Biochemist: The target is a KorA-like protein from Pseudomonadota: MTKRDFEAAVKRLQISERGIDMARRVLVGGEAQSLVATDYGVTLGAVTHQVSRVWRTYVDALEVPPDHERVSAVLPKDKAEIVRTWERDSRRNR

The starting antibody Fv, numbered sequentially along each chain, is: VH: QVQLVQSGAEVKKPGASVKVSCKASGYTFTSRNLHWVRQAPGQGLEWMGWIDLEDGDTNYTQMFQGRVTMTRDTSISTAYMEVSRLRSDDTAVYYCARGPGDDGEGDTEDVWGKGTTVTVSS VL: QSALTQPPSASGSPGQSVTISCTGTSSDGERYNEVSWYQQHPGKAPKLMIYEDSKRPSGVPDRFSGSKSGNTASLTVSGLQAEDEADYYCSSLNSKGKGVFGGGTKLTVL

Structural biologist: All the structures and binding outcomes here are a model's computed predictions, not measurements.

Biochemist: With H: and L: marking the heavy and light chains, and target residues left unprefixed, what does L:R31E in CDR-L1 do?

Structural biologist: It is predicted to be neutral. The glutamate keeps the arginine's backbone hydrogen bond to R12 and also lies against R70, forming a salt bridge. That extra charge pair brings no clear gain, so the starting design remains our reference, the best so far.

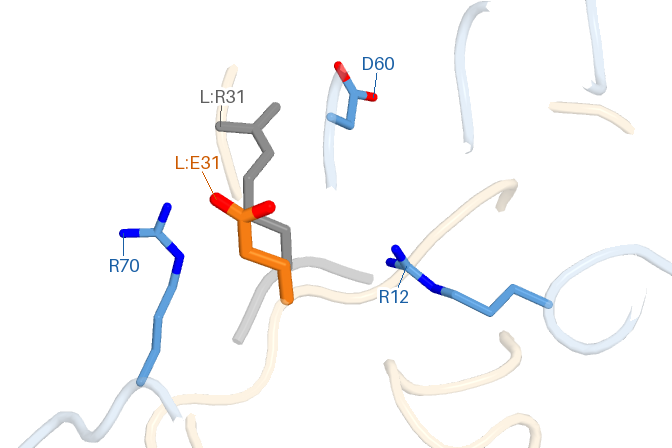
L:R31E near R12, D60 and R70, with the old side chain in gray, the new in orange and target residues in blue. Only one of the repeated predictions is pictured each time, with dashes for its possible hydrogen bonds; the text follows the consensus of the predictions, so the two can differ.

Biochemist: How about H:P100S in CDR-H3, L:E52Y in CDR-L2 and L:K96Y in CDR-L3 together?

Structural biologist: That candidate ranks far worse, and the model cannot place it reliably. In the reference, L:E52 hydrogen-bonds to H49 and sits against R53 in a salt bridge, while H:P100 only grazes Q14 and L:K96 has no consistent partner. Losing the acid beside R53 is a plausible cause, but the substitutions aren't separated.

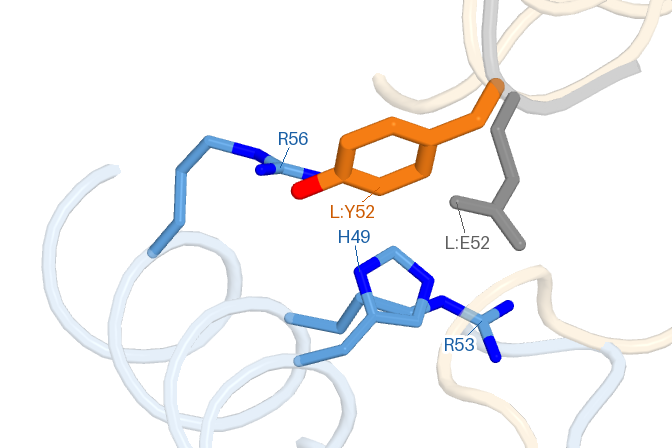
L:E52Y overlaid on the reference pose, beside H49, R53 and R56.

Biochemist: What happens with H:S31D in CDR-H1, L:N33L in CDR-L1 and L:G97D in CDR-L3?

Structural biologist: The combination is predicted to be strongly deleterious, with no dependable binding geometry. Beforehand, H:S31 and E17 hydrogen-bond backbone to backbone, L:N33 hydrogen-bonds to T57 and the R12 backbone, and L:G97 brushes K11. A leucine side chain cannot hydrogen-bond, and an aspartate near E17 may be repelled, so there is more than one suspect.

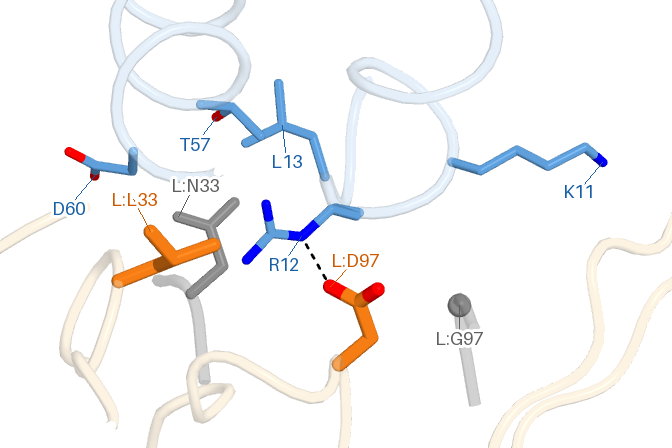
L:N33L and L:G97D with K11, R12, L13, T57 and D60.

Biochemist: And L:L93Q alone, in CDR-L3?

Structural biologist: By the model, it is far less likely to bind. The leucine rests against R12 and L13, whereas the glutamine candidate has no trustworthy placement. I infer that this spot prefers a nonpolar side chain, which suits L13 and the hydrocarbon stretch of R12 better than an amide does.

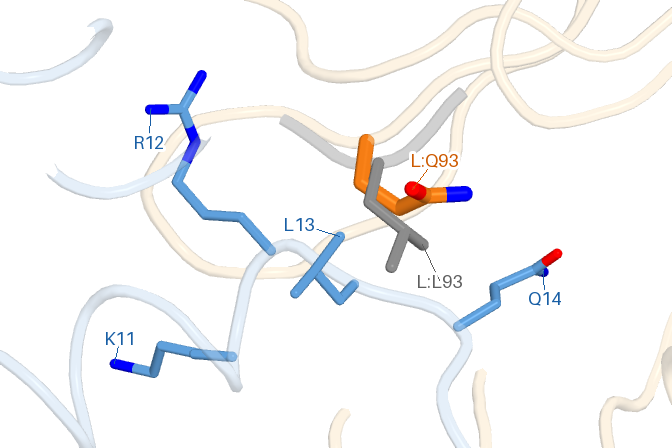
L:L93Q superimposed on the reference pose, near K11, R12, L13 and Q14.

Biochemist: Where does L:E34Y, in CDR-L1, rank?

Structural biologist: It ranks worse. The glutamate lies against L13 and forms salt bridges with R53 and R56. Tyrosine's contacts can't be read because the pose becomes uncertain, but a bulky, neutral ring probably makes a poor replacement for a carboxylate beside those arginines.

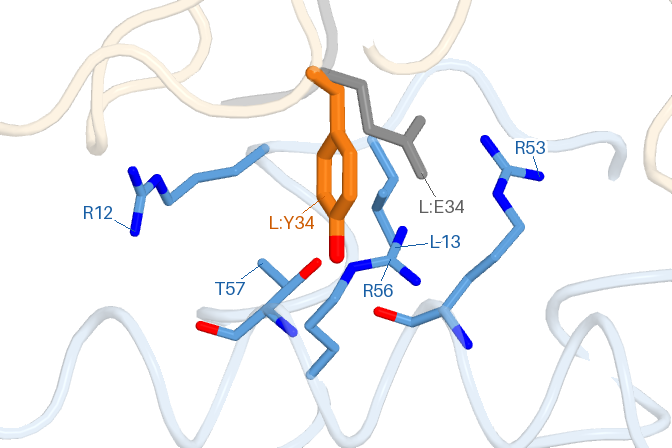
L:E34Y on the reference pose, with L13, R53 and R56.

Biochemist: What about its neighbor, with L:N33D?

Structural biologist: That is a much poorer predicted binder, and the model finds no convincing arrangement for it. Aspartate is nearly the same shape as asparagine, but its charged side chain cannot donate a hydrogen bond. Neither can the leucine tried earlier, which suggests that the links to T57 and the R12 backbone depend on the amide.

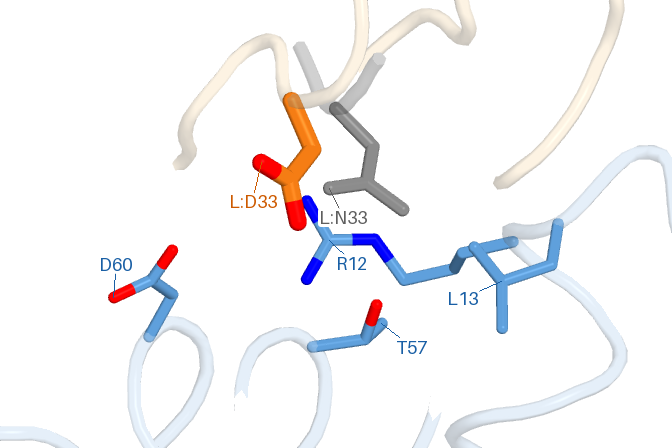
L:N33D overlaid on the reference pose, among R12, L13, T57 and D60.

Biochemist: Suppose H:G104T and H:E105K in CDR-H3 come with L:E52D.

Structural biologist: The candidate ranks far worse, and its pose is unresolved. In the reference, H:G104 lightly touches V42 and A46, and H:E105 lies against R18 in a salt bridge. Lysine reverses that charge, while the shorter L:D52 may struggle to reach H49 and R53. Either could matter, as could losing glycine's flexibility.

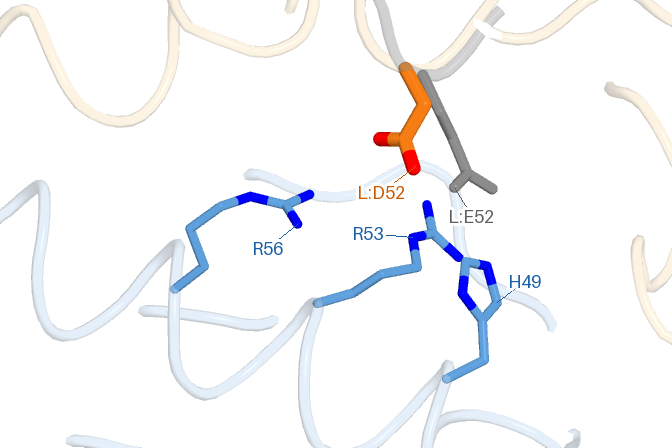
L:E52D placed on the reference pose, next to H49, R53 and R56.

Biochemist: How does L:Y32K in CDR-L1 fare?

Structural biologist: It is predicted to be strongly deleterious, leaving no reliable pose. The tyrosine only skims R12, so direct contacts don't explain so large an effect. The ring may support the loop's shape, or a positive charge may be unwelcome near that arginine.

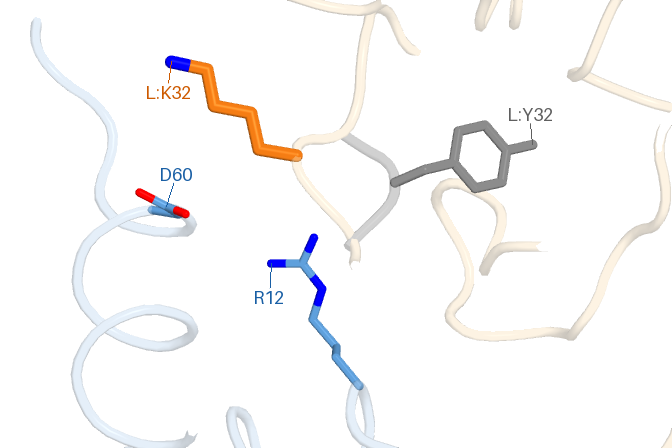
L:Y32K superimposed on the reference pose, with R12 and D60.

Biochemist: What does H:D103P do in CDR-H3?

Structural biologist: It ranks about the same, so the reference is unchanged. The aspartate's salt bridge, packing and backbone hydrogen bond with R18 give way to faint proline contacts with H49 and Q50. H:D102 also loses its backbone hydrogen bond to Q50. Those interactions look valuable, and the contacts don't explain why they can be spared.

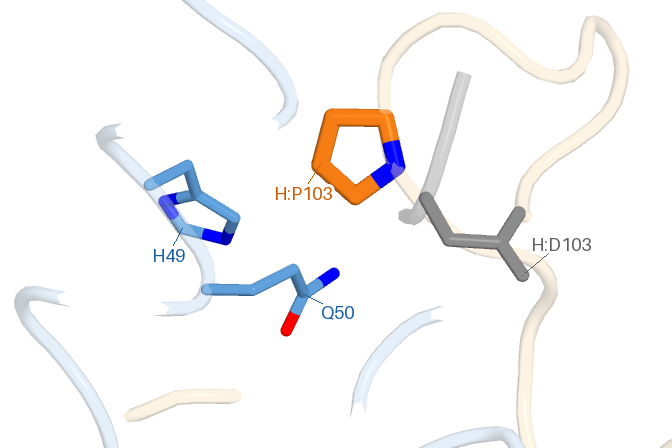
H:D103P near H49 and Q50, with the old binder laid onto the new pose.

Biochemist: Take H:D52E in CDR-H2 with L:Y32D and, in CDR-L3, L:N94D.

Structural biologist: The model makes that candidate far less likely to bind and cannot settle where it sits. H:D52 is already close to the like-charged E17, and glutamate keeps that charge. L:Y32 and L:N94 each make only glancing contact with R12. Adding acids near an arginine evidently isn't enough, though no single substitution can be blamed.

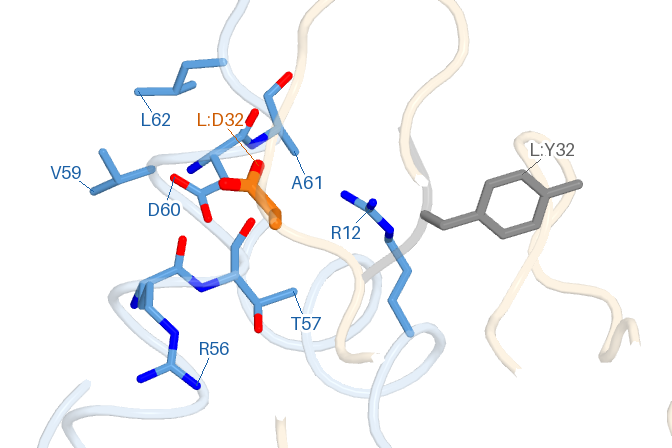
L:Y32D on the reference pose, with target residues including R12, R56, T57 and D60.

Biochemist: And L:G99L, in CDR-L3?

Structural biologist: It is predicted to be beneficial, and the candidate becomes the reference. The glycine has no persistent target contact, whereas the leucine just reaches Q14, and H:P100 now packs against Q14 as well. The added bulk may help by shaping the loops around that glutamine, since its own contact is so light.

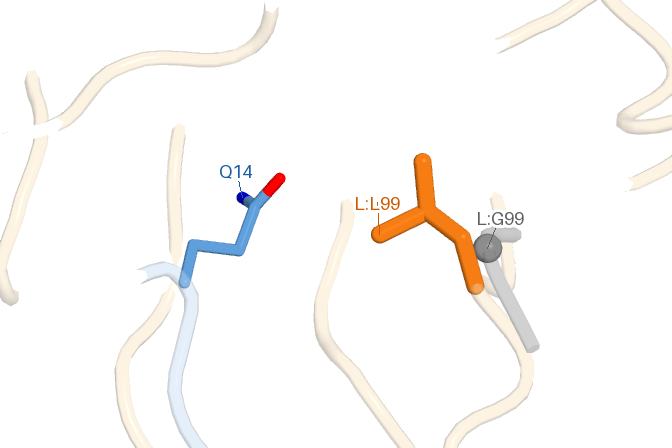
L:G99L beside Q14.

Biochemist: On that background, what about H:G104D?

Structural biologist: It ranks better and is carried forward with L:G99L. The glycine only brushes A46 and Q50, but the aspartate rests on A46 and forms a salt bridge with R18. H:D102 trades its backbone hydrogen bond to Q50 for a hydrogen bond to S16 and its own salt bridge with R18, while H:P100 loses its packing on Q14. Gathering acids around R18 seems to outweigh the losses.

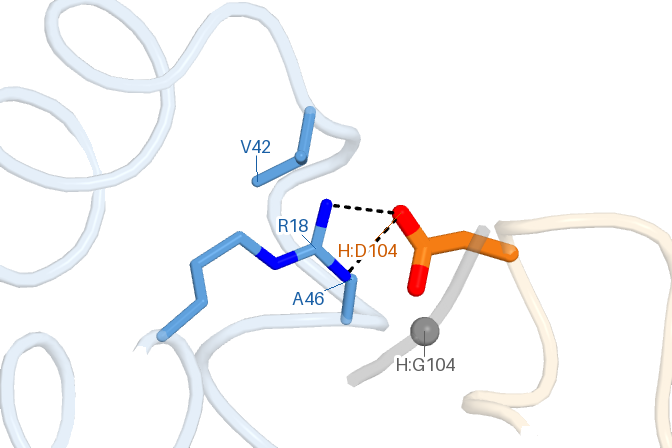
H:G104D with R18, V42 and A46.

Biochemist: What comes of H:L53P and H:E54K in CDR-H2, together with L:L93M?

Structural biologist: This is a better predicted binder, and all three substitutions join the reference. H:E54 puts negative charge near E17, whereas H:K54 lies against it and forms a salt bridge. L:M93 keeps the leucine's packing with R12 and Q14, though not L13, and stays nonpolar, unlike the earlier glutamine. Neither H:L53 nor H:P53 steadily touches the target. The charge reversal is an appealing explanation, but it isn't isolated.

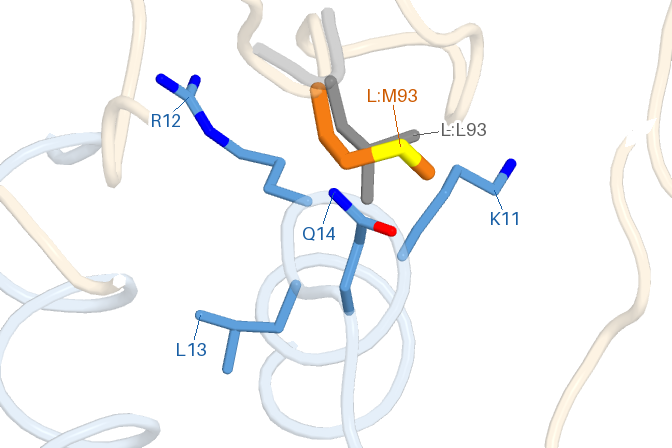
L:L93M among K11, R12, L13 and Q14.

Biochemist: How about H:G101V in CDR-H3, plus L:N94S and L:L99G?

Structural biologist: They are predicted to be strongly deleterious together, and no credible pose emerges. In the reference, H:G101 has no stable target contact, L:N94 grazes K11 and R12, and L:L99 grazes Q14. L:L99G undoes an earlier gain, and the others might alter loop shape, but such light contacts don't identify the cause.

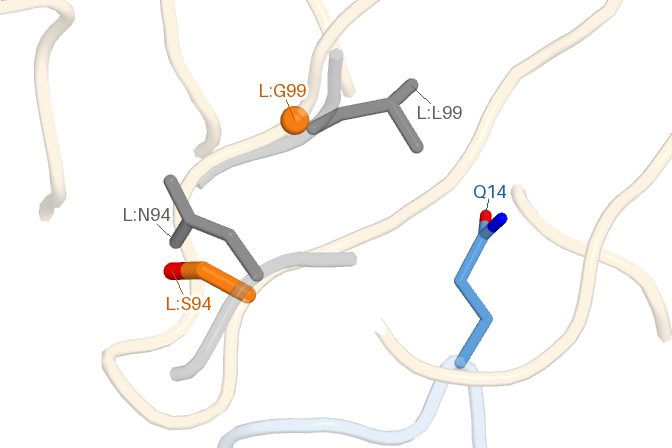
L:N94S and L:L99G overlaid on the reference pose, with Q14.

Biochemist: What does L:N94S do by itself?

Structural biologist: It ranks far worse. The serine loses the asparagine's slight contact with K11 and R12, and the pose shifts. H:R32 and H:N33 gain hydrogen bonds to the backbones of I15 and K11, respectively, and H:W50 meets K11. Meanwhile, E17 loses its backbone hydrogen bond with H:S31 and its packing with H:K54, and is no longer close to H:D52. I suspect the asparagine organizes CDR-L3 and thereby influences how the whole antibody sits.

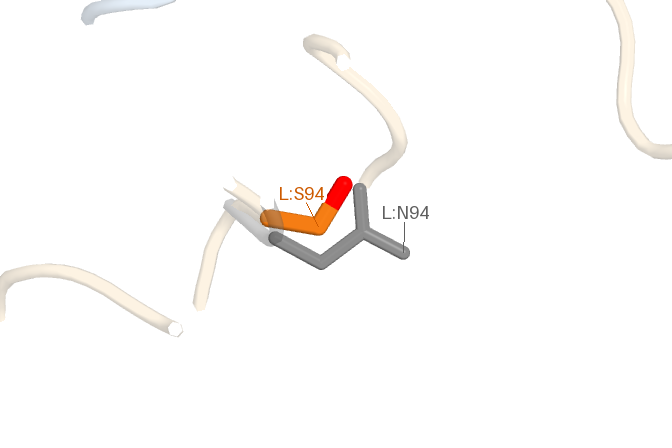
L:N94S with the old binder laid onto the new pose and no target residue close enough to draw.

Biochemist: And H:R32Q in CDR-H1, combined with H:D103Y and L:K96Q?

Structural biologist: That candidate is less likely to bind, by the model. H:Q32 rests against S16 as the arginine does, and H:Y103 skims H49 just as the aspartate does in this reference. L:Q96 gives up a marginal contact with K11. The clearest loss is elsewhere, in the salt bridge from H:D104 to R18, which may explain the drop without telling us which substitution causes it.

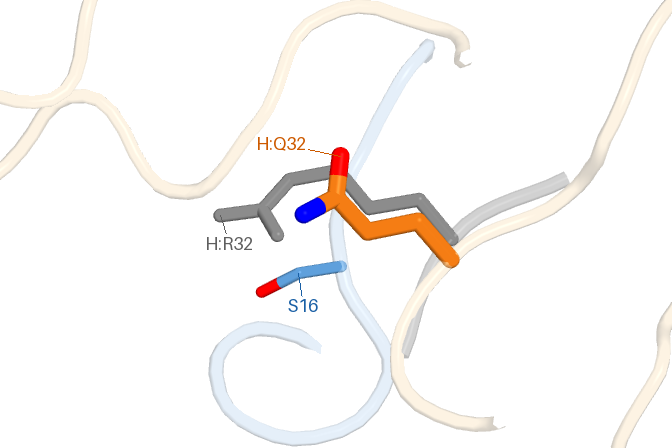
H:R32Q beside S16.

Biochemist: What is the prediction for L:G97E in CDR-L3?

Structural biologist: It is a poorer predicted binder, so the reference stands. The glycine hardly touches K11, while the glutamate lies against K11 and R92 and forms salt bridges with R91 and R92. The pose shifts, bringing H:W50 against R92 and pairing H:D52 and H:D57 with K11, while L:E34 loses its packing on L13. The new salt bridges apparently come with a less favorable overall arrangement.

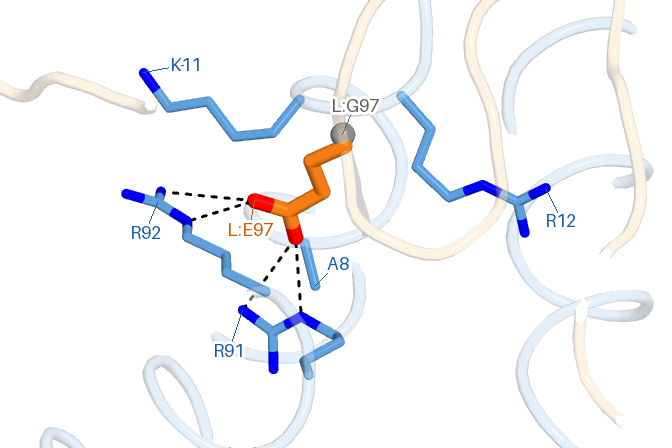
L:G97E near K11, R12, R91 and R92, with the old binder laid onto the new pose.

Biochemist: Which candidate is best overall?

Structural biologist: The one carrying H:L53P, H:E54K, H:G104D, L:L93M and L:G99L. It ranks far better than the start, and its predicted interface is moderately confident. Its sequence is: VH: QVQLVQSGAEVKKPGASVKVSCKASGYTFTSRNLHWVRQAPGQGLEWMGWIDPKDGDTNYTQMFQGRVTMTRDTSISTAYMEVSRLRSDDTAVYYCARGPGDDDEGDTEDVWGKGTTVTVSS VL: QSALTQPPSASGSPGQSVTISCTGTSSDGERYNEVSWYQQHPGKAPKLMIYEDSKRPSGVPDRFSGSKSGNTASLTVSGLQAEDEADYYCSSMNSKGKLVFGGGTKLTVL

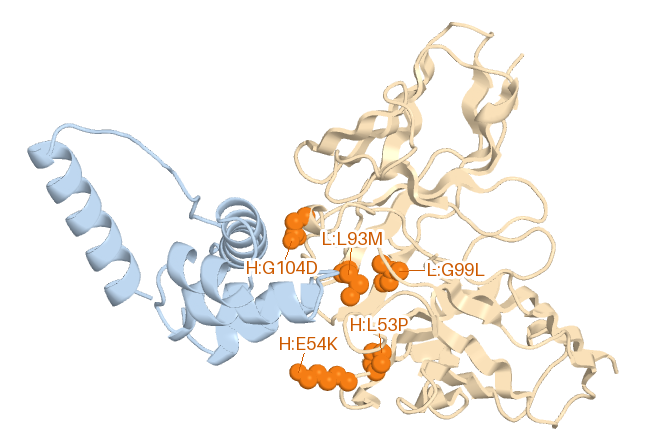
The whole final complex, with the target in pale blue, the binder in pale orange and side chains that differ from the start as orange spheres.

Biochemist: So what does this target want from a binder?

Structural biologist: The predictions favor charges matched locally to its helices. Glutamates at L:E34 and L:E52 serve the patch formed by H49, R53 and R56, with L:K55 also hydrogen-bonding to H49. Aspartates at H:D102 and H:D104 pair with R18. The adjacent E17 is acidic and pairs with H:K54, although that lysine's benefit is seen only in combination. H:S31 holds the E17 backbone, and H:R32 rests against S16.

Around R12 and the loop that follows it, the predictions favor an amide at L:N33, bonding to the R12 backbone and T57, and a nonpolar side chain such as L:M93 against R12 and Q14. They also prefer leucine to glycine at L:L99.

They argue against removing the light chain's acids at R53 and R56, putting a polar residue in place of L:M93, or assuming that L:Y32 and L:N94 are free to change because they touch so little. Acid at L:G97 is disfavored too: on this arginine-rich surface, another salt bridge does not by itself make a better predicted binder.